The target is a lysozyme from Pseudomonadota.

Target sequence: MNRYVRVALTEAQWIVLVSFVFNEGRTAFVTSTLLRLLNAGDYAAVPGQLVKWNKETINGVLVVNNGLANRRAAEIKLWNSK

Starting nanobody, numbered sequentially along the chain: EVQLVESGGGLVQPGGSLRLSCAASGRTFDIDLMGWYRQAPGKGRELVAGILLSVDLTGYADSVKGRFTISRDNAKNTLYLQMNSLRPEDTAVYYCAFGNVSNIGNIRRSFQYWGQGTLVTVSS

Predicted starting complex, target first:
């Protein structure tokens, strides 16, 4: 068990979270609801949390970014593949 | 700039255990990924276990989950793979690899540095 992730991950799940941490950063991950639910053993909740990370701020307005949305969809597909 | 040397391979009976070590030298201060790969005869190289160092995030191939454990010492110069309950299908050359996250679509390409490999043979 490590300081942040306290549950086991498959290869697919590991790659998804590596992708998320690379894209959104360490602080976003360690403070996320995603991590809290995962550590409670709720692996099924992870896709619903991933989908929320699909926006960027443009001129003070929070807007869906299609690139982020596509990235989350690919991550969700990989997470569900095993 | 980073050199990796594996050790600990050998011949072992099914159900047995081995511990692989990977000694690193050179510029390791900016490495953020470490992992073990294996290559069975006639097959491609596959990820066995990986760690993302920034959050100590570990993952395992389905075929080894629950049997193998990846770990490292606090000095970050040595990577380990504890292999328990070994099976004949675990027979392969095992490689340690270090790198930086750069290619999520093909995580293998994020591993820039590779050792020479150590042979593990599981046979009665």
């Amino acid at each position: 068990m490590n300081r942040y992730v306290r549950v086991a991950l498959t290869e697919a799940q590991w790659i998804v979270l590596v992708s998320f941490v690379f894209n959104e950063g360490r602080t976003a991950f360690v403070t996320s609801t995603l991590l809290r639910l995962l550590n409670a053993g709720d692996y099924a909740a992870v896709p619903g949390q991933l989908v929320k990370w699909n926006k960027e701020t443009i001129n003070g307005v929070l807007v869906v970014n299609n690139g982020l949305a596509n990235r989350r969809a690919a991550e969700i597909k990989l997470w569900n593949s095993k | 700039e980073v050199q990796l040397v594996e050790s600990g391979g050998g011949l072992v009976q099914p159900g047995g255990s081995l511990r692989l070590s990977c000694a690193a030298s050179g510029r390791t201060f900016d490495i953020d990924l470490m992992g073990w790969y294996r290559q069975a005869p006639g097959k491609g190289r596959e990820l066995v276990a990986g760690i993302l160092l920034s959050v100590d995030l570990t993952g395992y191939a389905d075929s080894v989950k629950g049997r193998f454990t990846i770990s490292r010492d606090n000095a970050k110069n040595t990577l380990y793979l504890q292999m328990n309950s070994l099976r004949p299908e675990d027979t392969a050359v095992y490689y340690c690899a270090f790198g930086n996250v750069s290619n999520i679509g093909n995580i293998r390409r994020s591993f820039q540095y590779w050792g020479q490999g150590t042979l593990v043979t599981v046979s009665s």

All structures and binding outcomes here are computer predictions, not measurements.

The first variant puts glutamine in place of the nanobody's Asp56 in CDR2 and tyrosine in place of Ile107 in CDR3. The backbone of Asp56 hydrogen-bonds to target Asn2, and Ile107 rests against target Trp14 and Ile15. The pair is predicted to diminish binding sharply. No reliable pose emerges, so the cause is uncertain, though tyrosine's hydroxyl may be ill suited to that nonpolar patch. The starting design remains the running best.

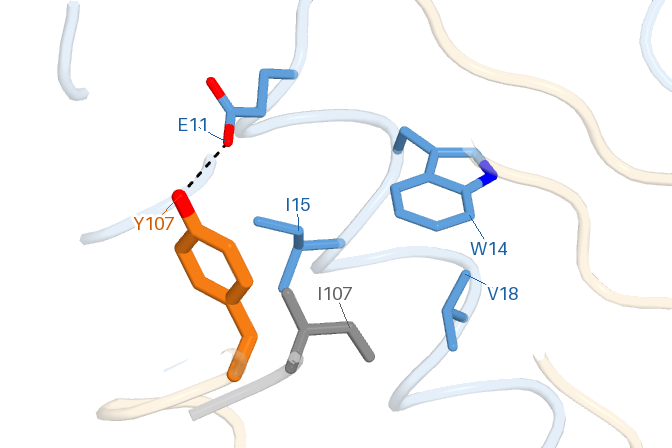
Tyrosine in place of Ile107 near target Trp14 and Ile15, with the old side chain gray, the new one orange and target residues blue. Each close-up shows one of several predicted models, with close polar atoms joined by dashes; the text follows the consensus of the predictions, so the two can differ.

The next variant has isoleucine in place of Ser54, whose backbone hydrogen-bonds to target Arg26, and arginine in place of Ile107, the neighbor of target Trp14 and Ile15. It ranks far worse and cannot be placed with confidence. Burying a charge against two hydrophobic side chains is a plausible cost, although either change could be responsible.

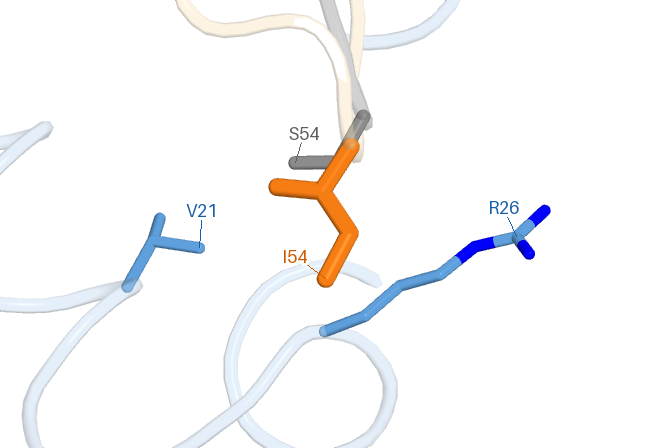
Isoleucine in place of Ser54, beside target Val21 and Arg26.

Within CDR2, tyrosine in place of Gly50 comes with isoleucine in place of Leu57. Gly50 only grazes target Trp14, whereas Leu57 nestles among target Val5, Leu9, Trp14, Leu17 and Val18 and hydrogen-bonds to that tryptophan through its backbone. Computed binding goes down steeply, leaving no dependable pose. There may be no room for a ring at position 50, and isoleucine, which branches nearer the backbone, may fit leucine's pocket poorly.

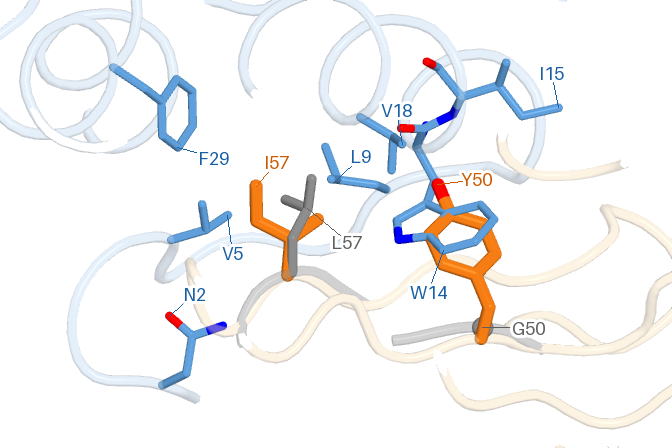
Isoleucine in place of Leu57 and tyrosine in place of Gly50, laid onto the earlier pose near target Val5, Leu9 and Trp14.

Another variant carries glutamine in place of both Val55 and Asp56. Val55 lies against target Tyr4, Arg26 and Phe29, and Asp56 makes the backbone bond to target Asn2. This design ranks worse, and the nanobody shifts. Gln55 meets target Val21 and Gly25 and hydrogen-bonds to the backbone of target Arg26, a residue Gln56 only brushes. New contacts form with target Glu11 and Phe22, but the binder's Ser54 and Leu57 lose their backbone hydrogen bonds. The longer polar side chains seem to unseat CDR2.

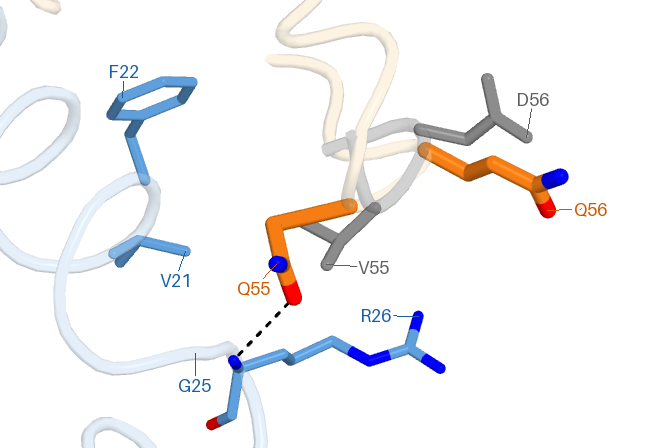
Glutamine in place of Val55 and Asp56 near target Val21, Gly25 and Arg26, with the old binder laid onto the new pose.

Arginine in place of Leu33 in CDR1 is paired with leucine in place of Ile107. Both old residues touch target Trp14, and Ile107 also touches target Ile15. The changes are predicted to diminish binding greatly. Without a trustworthy pose there are no new contacts to read, but a charge beside the tryptophan is chemically the more drastic change and the likelier cause.

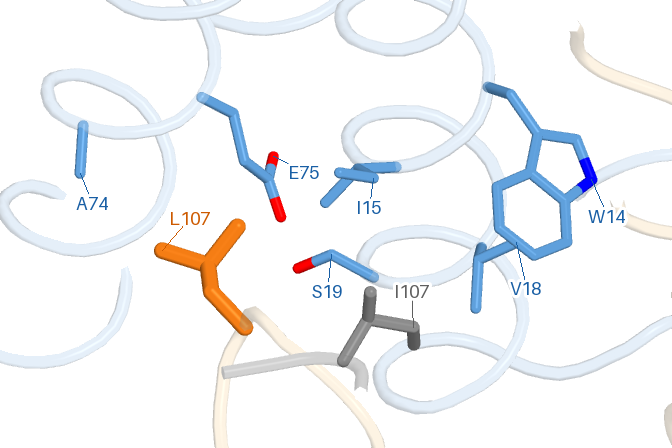
Leucine in place of Ile107, laid onto the earlier pose near target Trp14, Ile15 and Val18.

Next come valine in place of Gly50, at the edge of target Trp14, and phenylalanine in place of Leu57, in the pocket lined by target Val5, Trp14 and Leu17. The variant ranks far worse, and its placement is uncertain. Both changes add bulk around the same tryptophan, so crowding could outweigh their hydrophobic character.

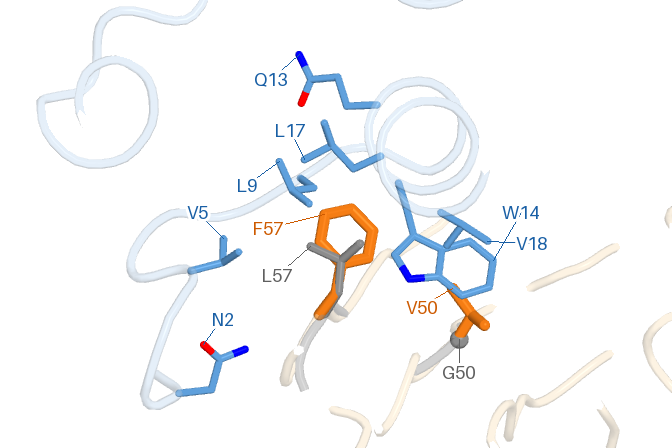
Phenylalanine in place of Leu57 and valine in place of Gly50, laid onto the earlier pose near target Val5, Trp14 and Leu17.

Valine in place of Leu57 alters that same pocket, while aspartate in place of Ile107 alters the contact with target Trp14 and Ile15. Computed binding goes far down, with no convincing pose. Valine may be too short to fill the pocket, and a carboxylate would probably shed water without finding a polar partner.

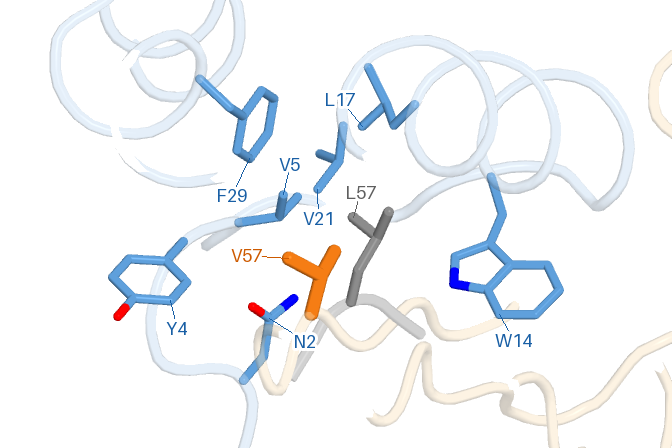
Valine in place of Leu57, among target Val5, Trp14 and Leu17.

Still on the starting design, a variant puts tryptophan in place of Gly59, which hardly reaches target Trp14, and phenylalanine in place of Ile107, which lies on target Trp14 and Ile15. The pair is predicted to boost binding, and both changes are carried forward in the new running best. Trp59 lies against target Glu11 and Trp14, while Phe107 keeps isoleucine's partners and adds target Val18. The binder's Thr58 gains hydrogen bonds to target Asn2, although Leu47 leaves target Glu11 and Leu57 leaves target Val18. The aromatic side chains probably cover the helix around Trp14 more fully, but neither can be credited alone.

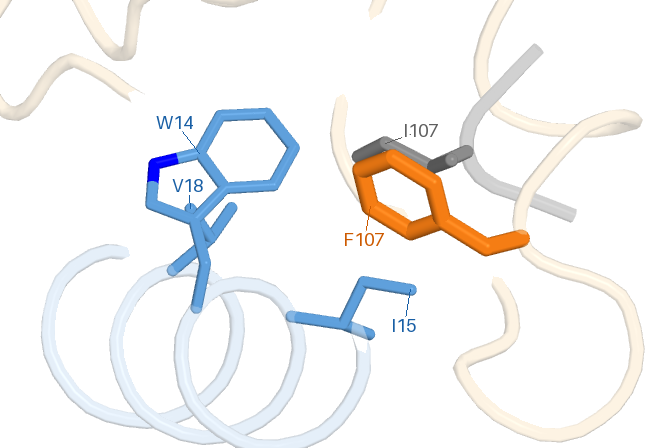
Phenylalanine in place of Ile107, beside target Trp14, Ile15 and Val18.

The following variant has methionine in place of Leu52, which touches target Val18 and Val21, and threonine in place of Val101, which touches target Val18, Ser19 and Phe22. Computed binding goes up, and this becomes the running best with both changes kept. Met52 retains leucine's contacts and reaches target Phe22, which Thr101 only skims. The binder's Leu33 gains target Val18 and Phe22, while Val55 loses target Tyr4. Flexible methionine and a receding position 101 may together let the nanobody settle more snugly around Phe22.

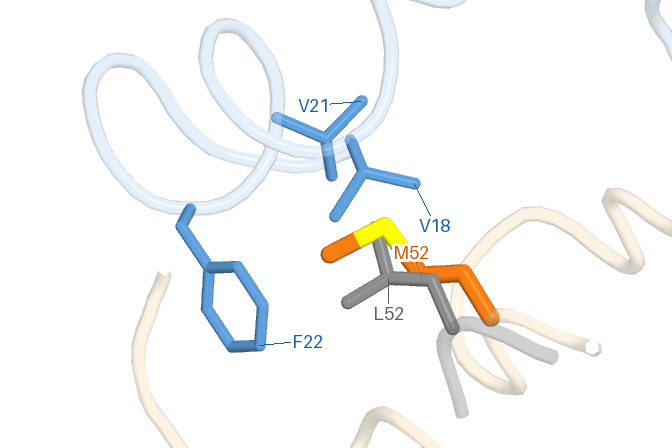
Methionine in place of Leu52, beside target Val18, Val21 and Phe22.

Tyrosine in place of Trp59 is combined with glutamate in place of Ile104. In the running best, Trp59 covers target Glu11 and Trp14, and Ile104 sits among target Val16, Ala74, Glu75 and Leu78. The result ranks worse. Tyr59 keeps tryptophan's partners and adds target Thr10, but Glu104 makes no lasting contact. The loss probably comes from position 104, where a negative charge would face nonpolar side chains and the like charge of target Glu75.

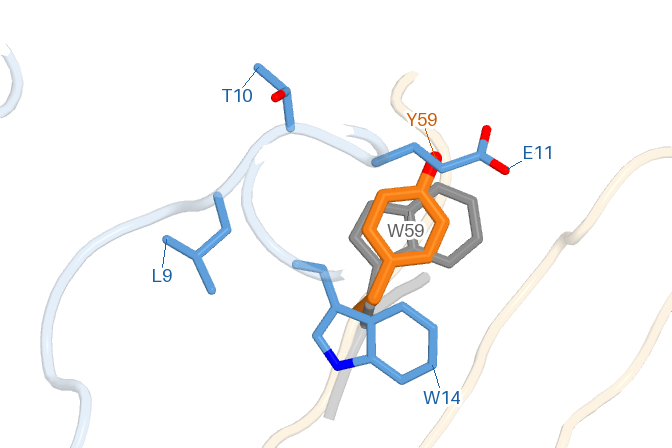
Tyrosine in place of Trp59, near target Thr10, Glu11 and Trp14.

Another variant places arginine in place of Leu57 and tyrosine in place of Ser102. Leu57 now contacts target Val5, Trp14 and Leu17, while Ser102 touches target Ser19 and Phe22 and hydrogen-bonds to target Arg71. Computed binding drops heavily, and no pose is credible. Arginine would bring charge into a hydrophobic pocket, and tyrosine may be too large to reproduce serine's hydrogen bond.

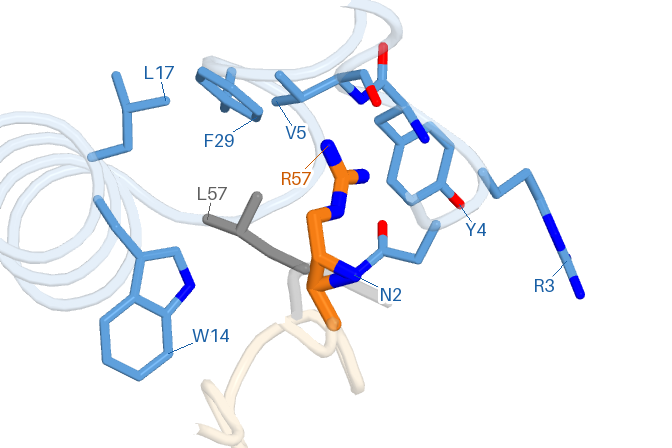
Arginine in place of Leu57, among target Val5, Trp14 and Leu17.

In CDR3, proline in place of Gly99 accompanies valine in place of Ile104. Gly99 lightly touches target Phe22, and Ile104 spans target Val16, Ala74, Glu75 and Leu78. This variant ranks far worse. Pro99 has no steady partner, and Val104 retains only target Glu75 and Leu78. The binder's Asp32 and Ser102 both come away from target Phe22, and a new salt bridge from Arg108 to target Glu11 does not compensate. Proline may distort the loop while the shorter valine loosens its hold.

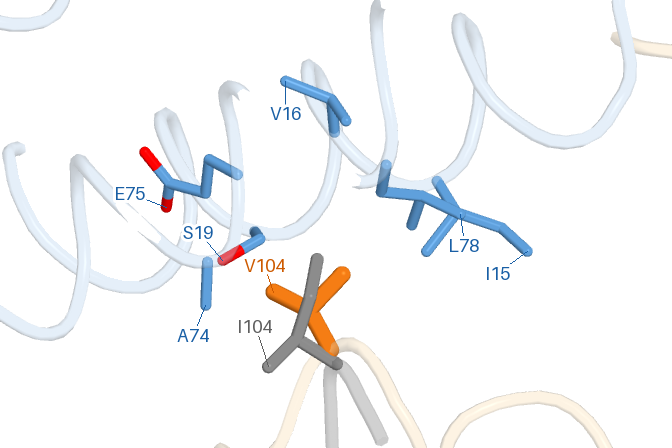
Valine in place of Ile104, near target Val16, Ala74, Glu75 and Leu78.

Leucine then goes in place of both Met52, which contacts target Val18, Val21 and Phe22, and Phe107, which contacts target Trp14, Ile15 and Val18. Together they are predicted to diminish binding by a wide margin. Leu52 touches the same residues as methionine, whereas Leu107 falls short of target Val18. That suggests the ring at 107 matters, though so small a difference in contacts does not fully explain so large a drop.

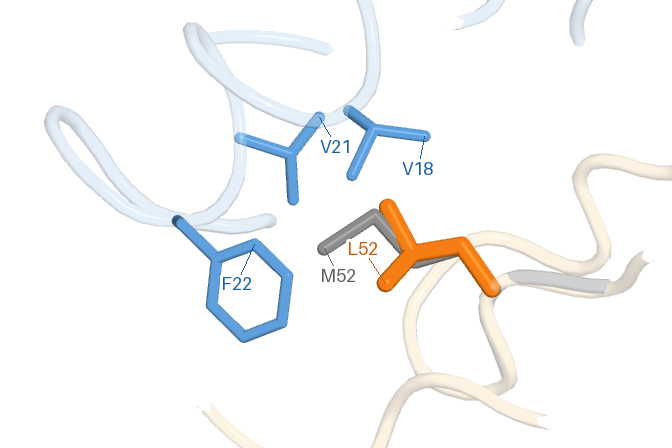
Leucine in place of Met52, beside target Val18, Val21 and Phe22.

A further variant has isoleucine in place of Leu57, from the pocket of target Val5, Trp14 and Leu17, and methionine in place of Phe107, from the patch of target Trp14, Ile15 and Val18. Computed binding goes down sharply, and the pose is unresolved. Both replacements are hydrophobic, which suggests that shape matters at one or both sites.

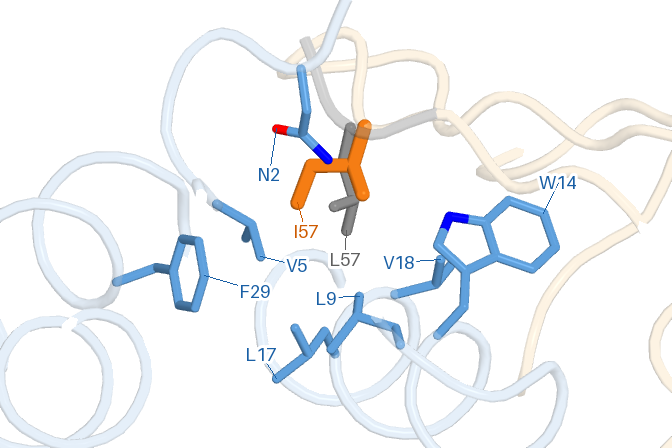
Isoleucine in place of Leu57, among target Val5, Leu9, Trp14 and Leu17.

Proline in place of Leu33 is tried with phenylalanine in place of Trp59. Leu33 bridges target Trp14, Val18 and Phe22, and Trp59 rests on target Glu11 and Trp14. The design ranks far worse than the running best. Phe59 holds tryptophan's contacts and adds target Thr10, but Pro33 reaches only target Val18, and the binder's Asp32 loses target Phe22. The likelier problem is proline, which is short and may reshape CDR1.

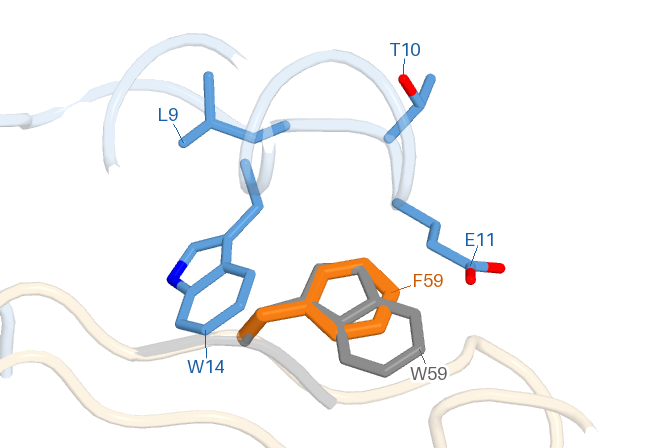
Phenylalanine in place of Trp59, near target Thr10, Glu11 and Trp14.

Serine in place of Gly50, which just reaches target Trp14, comes with alanine in place of Phe107, which covers target Trp14, Ile15 and Val18. A large fall in computed binding follows. Ser50 presses on the tryptophan, and Ala107 misses target Val18. Trp59 gains contacts with target Leu9 and Thr10, but Leu57 loses target Leu17 and its backbone bond to target Trp14. Removing the ring probably leaves a gap, and even serine at 50 may disturb CDR2.

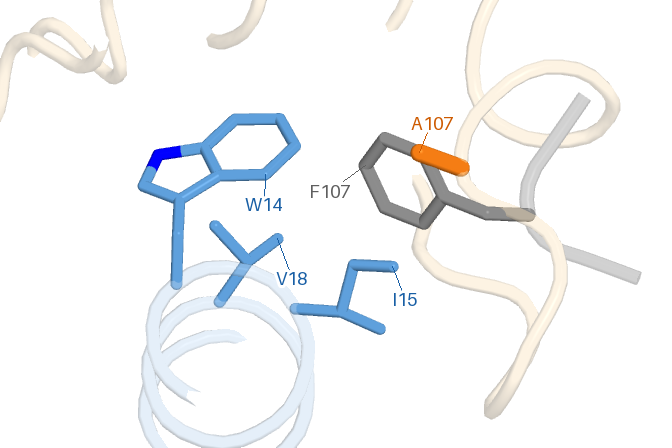
Alanine in place of Phe107, beside target Trp14, Ile15 and Val18.

Tyrosine in place of Leu57 is paired with valine in place of Ile104. Leu57 sits against target Val5, Trp14 and Leu17, and Ile104 against target Val16, Ala74, Glu75 and Leu78. The variant ranks far worse. Tyr57 picks up target Asn2 and Leu9 but gives up target Leu17 and the backbone bond to Trp14, and the binder's Thr58 loses a hydrogen bond to target Asn2. Val104 trades target Val16 and Ala74 for Ser19. Tyrosine appears too large to sit as leucine does, and valine too short to span its site.

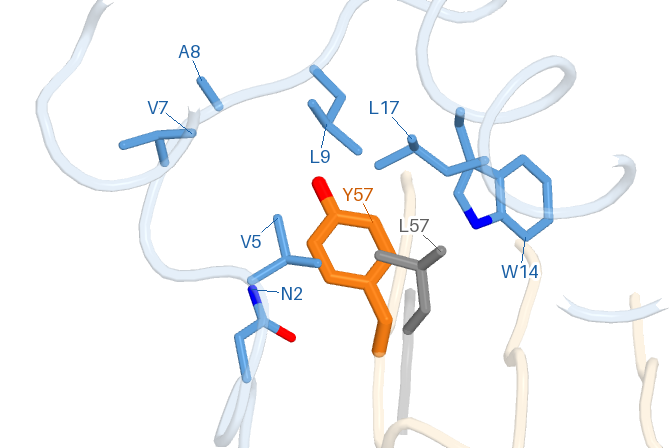
Tyrosine in place of Leu57, near target Asn2, Val5, Leu9, Trp14 and Leu17.

The best design overall has methionine in place of Leu52, tryptophan in place of Gly59, threonine in place of Val101 and phenylalanine in place of Ile107. It ranks far better than the start, and its interface is predicted with confidence.

Final sequence: EVQLVESGGGLVQPGGSLRLSCAASGRTFDIDLMGWYRQAPGKGRELVAGIMLSVDLTWYADSVKGRFTISRDNAKNTLYLQMNSLRPEDTAVYYCAFGNTSNIGNFRRSFQYWGQGTLVTVSS

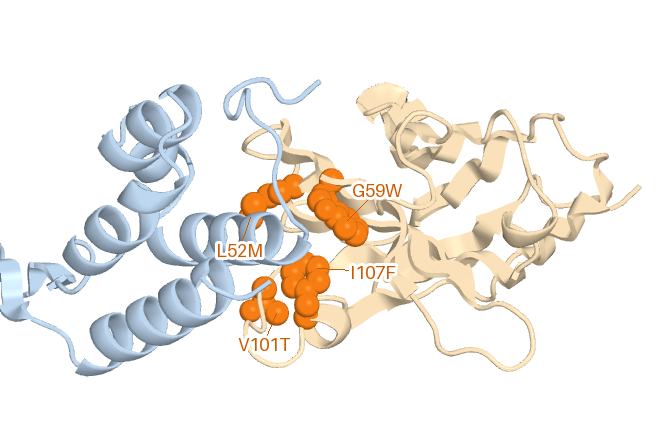
The final complex, with the target pale blue, the binder pale orange and the side chains that differ from the start as orange spheres.

The predictions favor a binder that wraps closely fitting hydrophobic side chains around this lysozyme's helical face of Trp14, Ile15, Val18, Val21 and Phe22. On the nanobody, that means leucine at 33 and 57, tryptophan at 59, phenylalanine at 107, and methionine at 52 together with threonine at 101. Isoleucine at 104 extends the interface to target Val16, Ala74 and Leu78, and valine at 55 extends it to target Phe29. Hydrogen bonds complete the fit, from the binder's Ser54 backbone to target Arg26, the Leu57 backbone to target Trp14, Thr58 to target Asn2 and Ser102 to target Arg71.

The predictions disfavor charge at binder positions 33, 57, 104 and 107, proline at 33 or 99, glutamines at 55 and 56, and smaller side chains at 104 or 107. Every variant that replaces Leu57 or Gly50 ranks far worse, even with a conservative substitute. Because the changes all come in pairs, these preferences are inferences, firmest where a position gives the same result alongside different partners.